Scientist: The target is the NUDIX-family ADP-ribose pyrophosphatase YjhB from Streptosporangiaceae: MTITRESARVLLIGADDRILLYRGLLLQVENPPYAWFTPGGGVDPGESLSQAAARELREELGHIVAPEELGTVVATSEGTWSLAGRRYASRDSYFLLRVDGLEVDTSGMDEDERAVTDRFEWWPADGLPGGDEPVVPRALGPLMERLIAGDLPATPVILPWHLLNDRGA

The starting binder is a nanobody, numbered sequentially along its chain: QVQLVESGGGLVQAGGSLRLSCAASGFPVESVAMAWYRQAPGKEREWVAAIYRYGSRTKYADSVKGRFTISRDNAKNTVYLQMNSLKPEDTAVYYCYVNYEGRYWGQGTQVTVSA

Predicted starting complex, target first:
Amino acid sequence: MTITRESARVLLIGADDRILLYRGLLLQVENPPYAWFTPGGGVDPGESLSQAAARELREELGHIVAPEELGTVVATSEGTWSLAGRRYASRDSYFLLRVDGLEVDTSGMDEDERAVTDRFEWWPADGLPGGDEPVVPRALGPLMERLIAGDLPATPVILPWHLLNDRGA
Amino acid sequence: QVQLVESGGGLVQAGGSLRLSCAASGFPVESVAMAWYRQAPGKEREWVAAIYRYGSRTKYADSVKGRFTISRDNAKNTVYLQMNSLKPEDTAVYYCYVNYEGRYWGQGTQVTVSA
Repeated sequence: MTITRESARVLLIGADDRILLYRGLLLQVENPPYAWFTPGGGVDPGESLSQAAARELREELGHIVAPEELGTVVATSEGTWSLAGRRYASRDSYFLLRVDGLEVDTSGMDEDERAVTDRFEWWPADGLPGGDEPVVPRALGPLMERLIAGDLPATPVILPWHLLNDRGA
Repeated sequence: QVQLVESGGGLVQAGGSLRLSCAASGFPVESVAMAWYRQAPGKEREWVAAIYRYGSRTKYADSVKGRFTISRDNAKNTVYLQMNSLKPEDTAVYYCYVNYEGRYWGQGTQVTVSA
């Protein structure tokens, strides 16, 4: 049976058109490597996606935003993964938030999150991390360029699932 | 406070030209990407063109490439949309747009292209 898990994440882009990512362990695979993620996390029971995204920004960054300020979901990515003999089906939903600047305050992170999160950094669209430490989601650069240009999608852009590293088509 | 005021719309025959202006204030206009959108009757608002910060790059929807040119005049804090070879399907209300600590559209300017 496939289990549906939802996360709400934020493409948090500063005034200089850089995106905030964090380096953390990719816990969806055995012996997890580091990767770069957008702020965000799982949706709690009773939360809307925007409520979850706002809560995660407060917890991970100390940044307070009303859910309404996040607007509509601009992108999604979904796929399956397996770990320790269990199968999961996940959907990640991405909001866009533009800020003038932001100082990251991780004091709201719990101990488990701290243990697997290395650091936050700002990245330009044309210089995103890659190689052995890829960005989640895939195809983030082209999406950033579109959003920075003010080209808001009428429906969420469907992004490639990041665990398609076997000979996929 | 972010303010965007469009002007330059009007009635023009197919094949004609118009230049739209967006007077912008309340943010560092030169250093923020700005865009034009349009909305035809009964249709969703659609992105048309953008100019990136400091004029470093421009981008256009396929339907207007080669006919429209976005530009800016930093001395006047104004962004322009030069629209050439206009077609009846370009008929719409045109909006200037910026995302600077929030999403802002102007009130729009009507462009009508007659056959």

Where does it sit?

Colleague: All structures and binding effects here are predicted by computation, not measured. Binder Ala33, Tyr37, Trp47, Ala50, Tyr52 and Tyr97 cover a helix end and loop running from target Glu145 to Leu152. Other binder residues reach the target's acidic Asp16 and Asp17, and a stretch bearing Leu96, Arg98 and Asp100.

Scientist: What does V32Y+N99L+E101N+R103N do? Binder Val32 has no stable contact, Asn99 lies against target Arg98, Glu101 sits by target Asp100, and Arg103 touches target Leu152 and hydrogen-bonds to the Leu96 backbone.

Colleague: Predicted affinity rises, making this the best design so far. Tyr32 rests on target Arg98 and hydrogen-bonds to Asp100, Leu99 packs against target Leu96 and Arg98, and both new asparagines only graze the target. Added packing and relief of charge repulsion may both help, but no substitution is isolated.

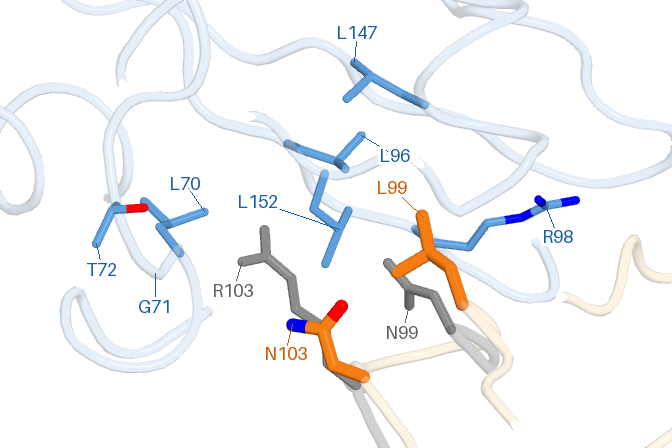
R103N and N99L near target Leu96, Arg98 and Leu152, with old side chains gray, new ones orange and target residues blue. These views use one predicted model apiece and draw its polar contacts as dashes; only those that persist from model to model count as bonds in the text.

Scientist: Binder Asn103 now just brushes target Leu152. What about reverting it with N103R?

Colleague: That is predicted to improve binding, so it is kept alongside V32Y+N99L+E101N. Arg103 lies against target Leu96 and again hydrogen-bonds to its backbone, probably because arginine has the reach that asparagine lacks. A favorable group of substitutions can thus hide an unfavorable one.

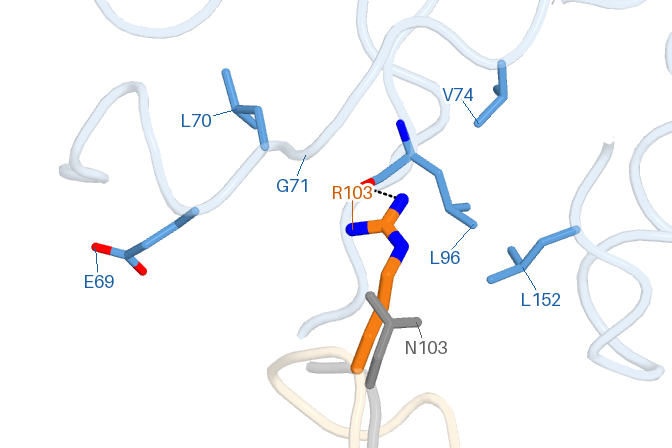
N103R beside target Leu70, Leu96 and Leu152.

Scientist: And R53G? Binder Arg53 forms salt bridges with target Asp16 and Asp17 and hydrogen-bonds to the Asp16 backbone.

Colleague: Predicted affinity falls sharply. Gly53 makes no lasting contact, which suggests that this acidic patch needs a positive partner.

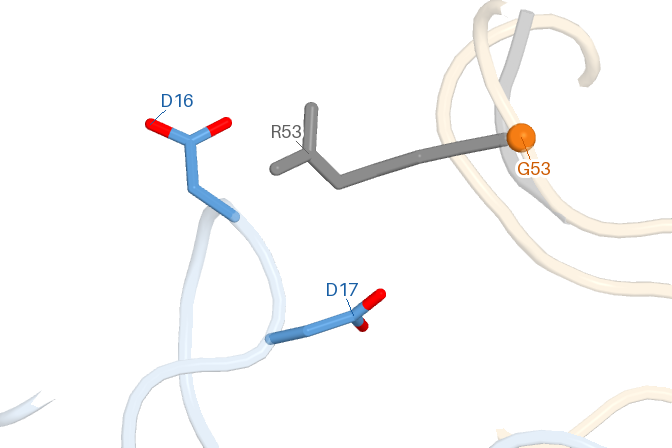
R53G beside target Asp16 and Asp17.

Scientist: How does Y32R+A50G+Y97N+R103I fare? In that order, the old residues touch target Arg98 and Asp100; Ala149; Gly150 and Leu152; and Leu96.

Colleague: It is predicted to impair binding severely. No reliable pose emerges, so contacts cannot show which substitution is responsible.

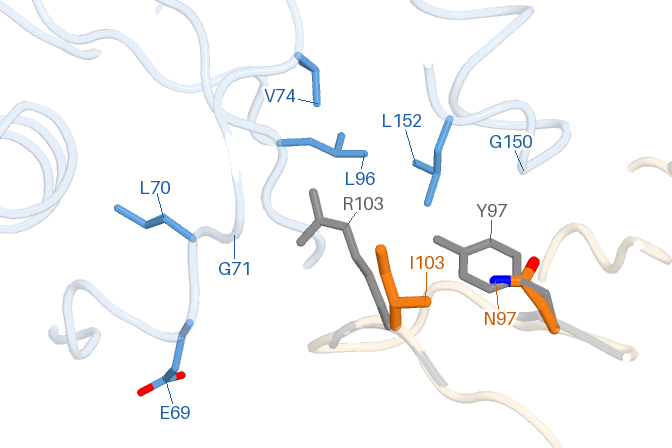
R103I and Y97N laid onto the earlier pose, near target Leu96, Gly150 and Leu152.

Scientist: What happens with A33N, where the binder's alanine rests against target Ile148?

Colleague: Predicted affinity rises, and this becomes the best design so far. Asn33 keeps that packing and hydrogen-bonds to target Asp17 and the Ile148 backbone, so a small amide seems to satisfy polar groups that alanine cannot. Elsewhere, binder Arg103 now engages target Leu70, Gly71 and Thr72, while binder Tyr52 and Arg57 lose their bonds to target Glu145, and binder Tyr100 eases off target Asp100.

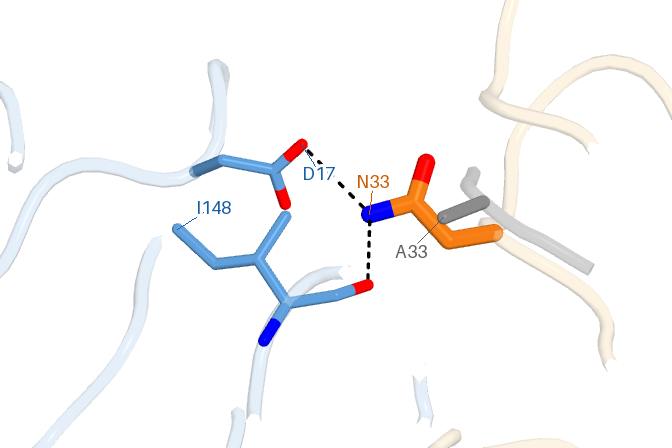
A33N beside target Asp17 and Ile148.

Scientist: Binder Tyr97 lies across target Gly150 and Leu152. What does Y97T do?

Colleague: Predicted affinity falls steeply, and the nanobody cannot be placed with confidence. Threonine is probably too short to cover the loop as the ring does.

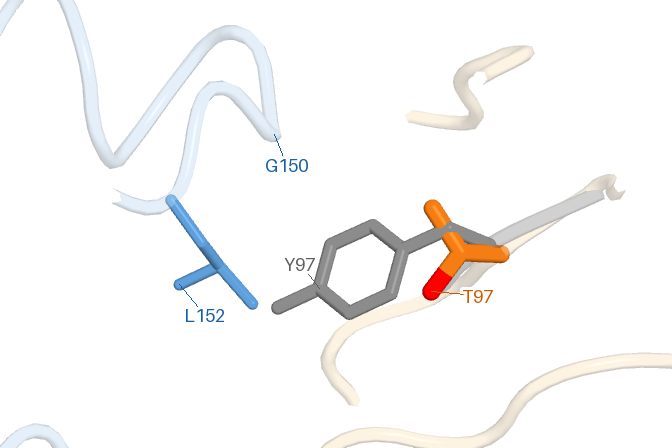
Y97T laid onto the earlier pose, by target Gly150 and Leu152.

Scientist: And L99Y, replacing the leucine that sits against target Leu96 and Arg98?

Colleague: This variant is predicted to impair binding. Tyr99 packs along target Leu96 to Arg98 and adds backbone hydrogen bonds there. However, binder Tyr32 comes off target Arg98, and binder Arg53 loses its bonds to target Asp16 and Asp17. The larger ring may cost its neighbors more than it gains.

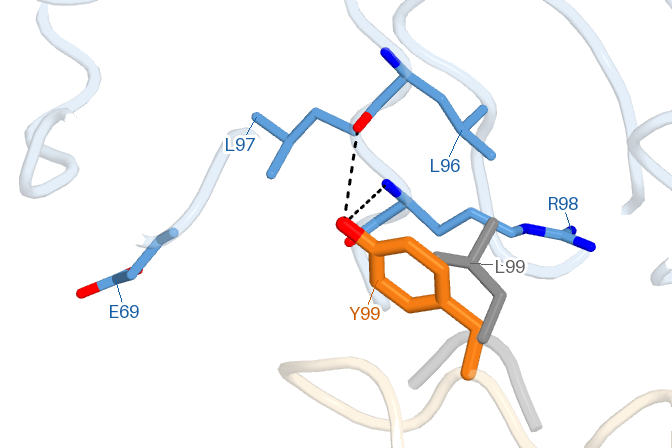
L99Y beside target Leu96, Leu97 and Arg98.

Scientist: What of Y32D? That tyrosine leans on target Arg98 and hydrogen-bonds to Asp100.

Colleague: There is a large fall in predicted affinity, with no dependable pose. Aspartate gives up the ring's packing surface and may be repelled by target Asp100.

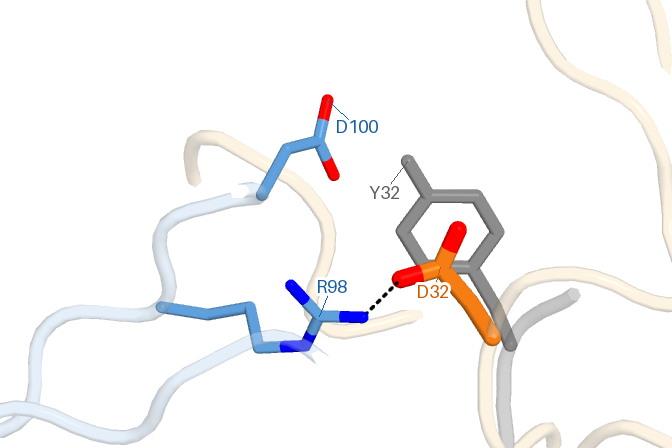
Y32D beside target Arg98 and Asp100.

Scientist: Consider Y52F+R53S+Y100K+R103N. Binder Tyr52 covers target Ile148 and Ala149, Arg53 holds the target's aspartate pair, Tyr100 grazes target Arg98 and Asp100, and Arg103 contacts target Leu70 to Thr72 and Leu152.

Colleague: Predicted affinity falls far below that of the best design so far. Phe52 keeps its packing and Lys100 gains a salt bridge to target Asp100, but Ser53 loses contact and Asn103 only skims target Leu152. Losing the arginines probably outweighs the new charge pair.

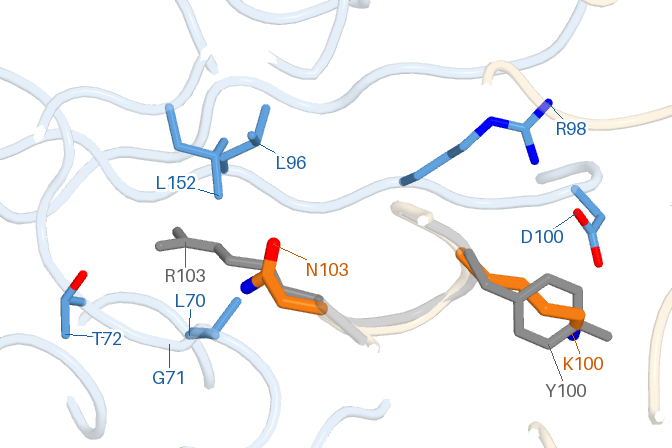
R103N and Y100K near target Leu70, Thr72, Asp100 and Leu152.

Scientist: What about N33F+R53Y+Y97W+L99V? The old residues meet, respectively, target Asp17 and Ile148; Asp16 and Asp17; Gly150 and Leu152; and Leu96 and Arg98.

Colleague: Together they are predicted to impair binding greatly. The new aromatic rings may crowd the site, but without a trustworthy pose that remains a guess.

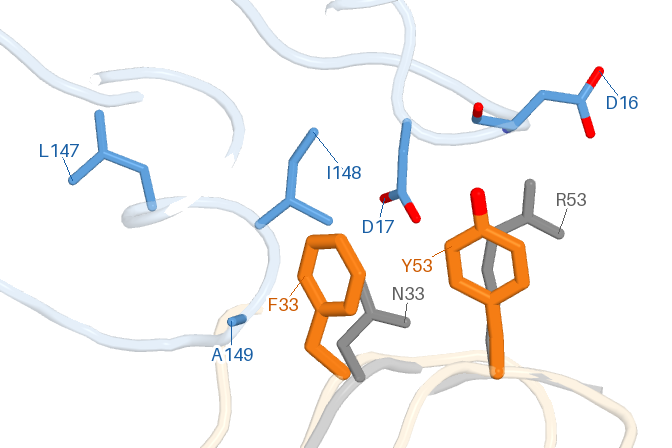
R53Y and N33F laid onto the earlier pose, near target Asp16, Asp17 and Ile148.

Scientist: And S31T+Y32R+R53G+N101D? Binder Ser31 and Asn101 make only glancing contact around target Arg98, while Tyr32 spans target Arg98 and Asp100, and Arg53 holds target Asp16 and Asp17.

Colleague: Predicted affinity falls a long way. Thr31 and Asp101 stay peripheral. Arg32 forms a salt bridge with target Asp100 but puts positive charge beside target Arg98, and Gly53 leaves the acidic patch unpaired. R53G was very costly alone, so it likely contributes here.

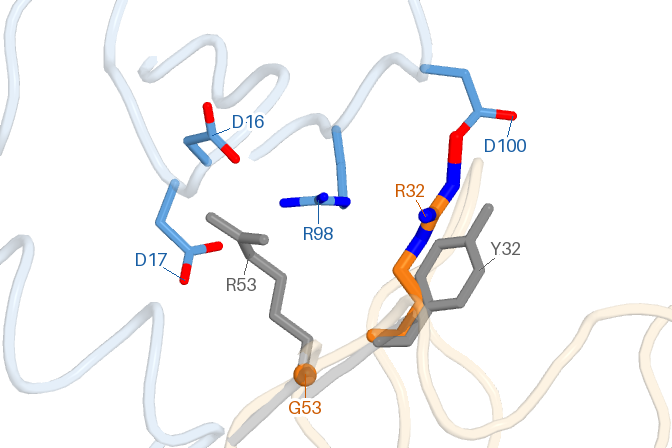
Y32R and R53G near target Asp16, Asp17, Arg98 and Asp100.

Scientist: How does Y52W do, enlarging the ring that covers target Ile148 and Ala149?

Colleague: Predicted affinity falls. Trp52 touches the same residues, so its own contacts do not explain this. Binder Arg53 now lies near target Arg98, and repulsion between them may play a part.

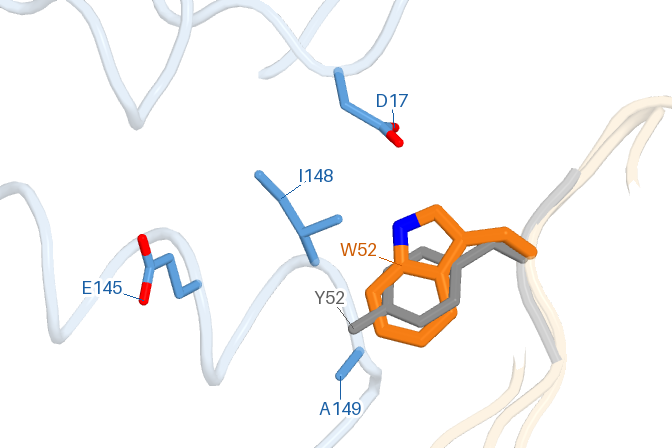
Y52W near target Glu145, Ile148 and Ala149.

Scientist: Take S31G+Y32F+Y52W+Y97L. The serine brushes target Arg98, and the tyrosines contact target Arg98 and Asp100; Ile148 and Ala149; and Gly150 and Leu152.

Colleague: The combination is predicted to impair binding badly. Trp52 and Leu97 keep their packing partners, but Gly31 has none, and Phe32 touches target Asp100 with no hydroxyl to bond to it. Binder Arg53 also loses its bonds to the target aspartates, and binder Leu99 moves from target Leu96 to Leu152. These losses may add up.

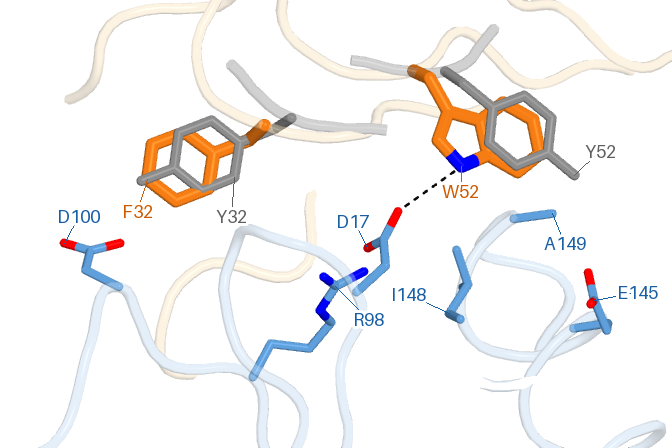
Y52W and Y32F near target Arg98, Asp100, Ile148 and Ala149.

Scientist: What does S31P+R53S+R57F+Y100H give? Binder Arg53 grips target Asp16 and Asp17, while the other three lightly touch target Arg98, Glu145 or Asp100.

Colleague: Predicted affinity falls heavily, and no convincing pose remains. Removing Arg53 is a plausible cause, though the other substitutions cannot be excluded.

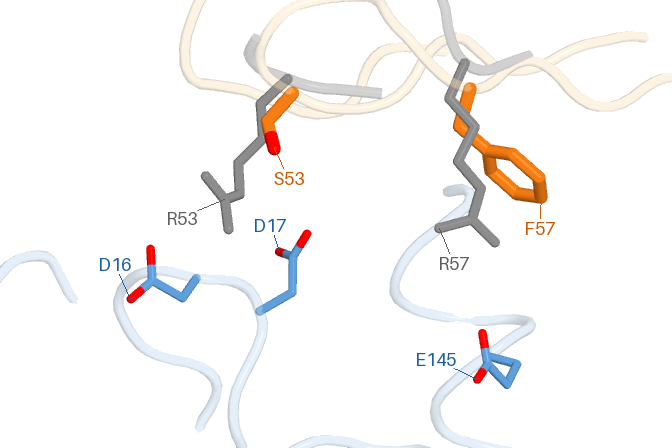
R53S and R57F laid onto the earlier pose, near target Asp16, Asp17 and Glu145.

Scientist: And Y32Q, putting an amide where the ring meets target Arg98 and Asp100?

Colleague: It is predicted to impair binding. Gln32 hydrogen-bonds to target Arg98 but reproduces neither the packing nor the Asp100 bond, and binder Arg53 lets go of target Asp16. Tyrosine seems to fit because its ring and hydroxyl serve both oppositely charged neighbors at once.

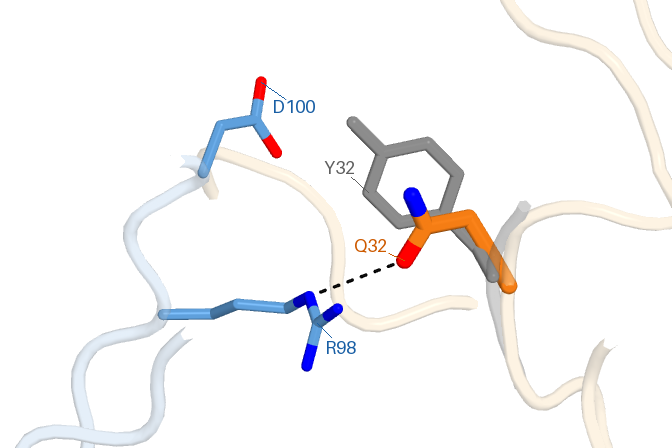
Y32Q beside target Arg98 and Asp100.

Scientist: How about Y32D+Y52D+L99I+R103F? In turn, the old residues contact target Arg98 and Asp100; Ile148 and Ala149; Leu96 and Arg98; and Leu70 to Thr72 plus Leu152.

Colleague: The fall in predicted affinity is large, and the placement is too uncertain to read contacts. Y32D alone had a similar effect, and more negative charge probably suits this largely acidic site poorly.

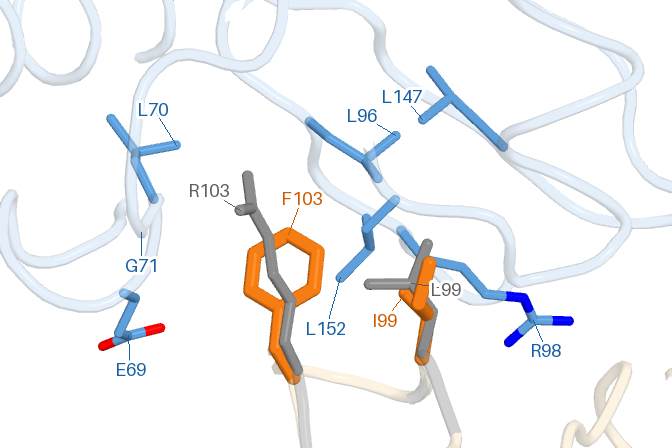
R103F and L99I laid onto the earlier pose, near target Leu70, Leu96, Arg98 and Leu152.

Scientist: What happens with Y97V, at the ring lying over target Gly150 and Leu152?

Colleague: Predicted affinity falls sharply. Val97 finds no stable contact and the pose shifts. Binder Trp47 and Leu99 move onto target Gly150, while binder Tyr37 loses its packing there and its bond to the target Leu152 backbone. Hydrophobic character alone seems insufficient, and the tyrosine may help seat the whole nanobody.

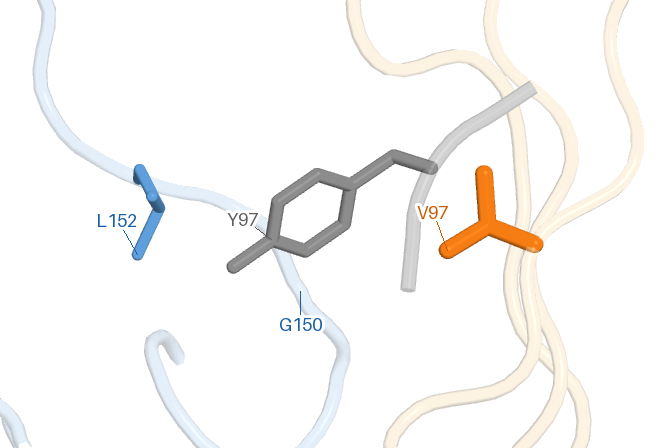
Y97V beside target Gly150 and Leu152.

Scientist: Which design is best overall?

Colleague: The one carrying V32Y+A33N+N99L+E101N, with a confidently modelled interface and predicted affinity far above the start: QVQLVESGGGLVQAGGSLRLSCAASGFPVESYNMAWYRQAPGKEREWVAAIYRYGSRTKYADSVKGRFTISRDNAKNTVYLQMNSLKPEDTAVYYCYVLYNGRYWGQGTQVTVSA

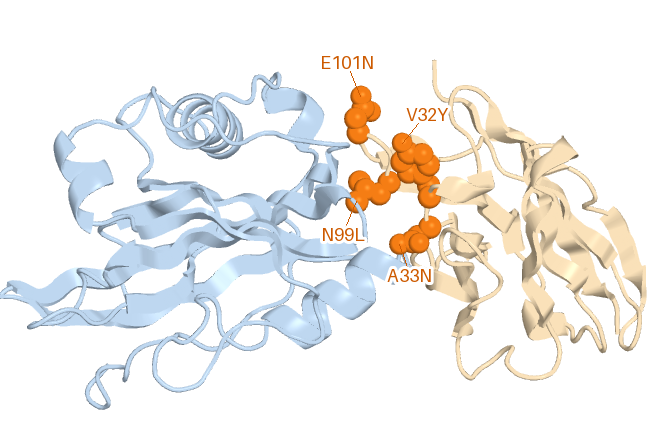
The final complex, with the target pale blue, the binder pale orange and side chains that differ from the start as orange spheres.

Scientist: So what does this target want from a binder?

Colleague: The predictions favor long, positive hydrogen-bond donors at two binder positions: Arg53 for target Asp16 and Asp17, and Arg103 for the backbone of target Leu70 and Thr72. They favor tyrosine at binder position 97, over target Gly150 and Leu152, and at 32, across target Arg98 and Asp100. A small amide at 33 links target Asp17 and Ile148, and leucine at 99 fits against target Leu96 and Arg98. Binder Tyr37 and Trp47 also hydrogen-bond to the target backbone, though no variant tests them.

The predictions argue against stripping either arginine, shrinking Tyr97, placing an acid at 32, or enlarging 52 or 99. A neutral residue at binder position 101 may also help beside target Asp100, though that substitution is never isolated. Overall, they favor side chains that add contacts while leaving binder Arg53 paired with the target's acidic patch.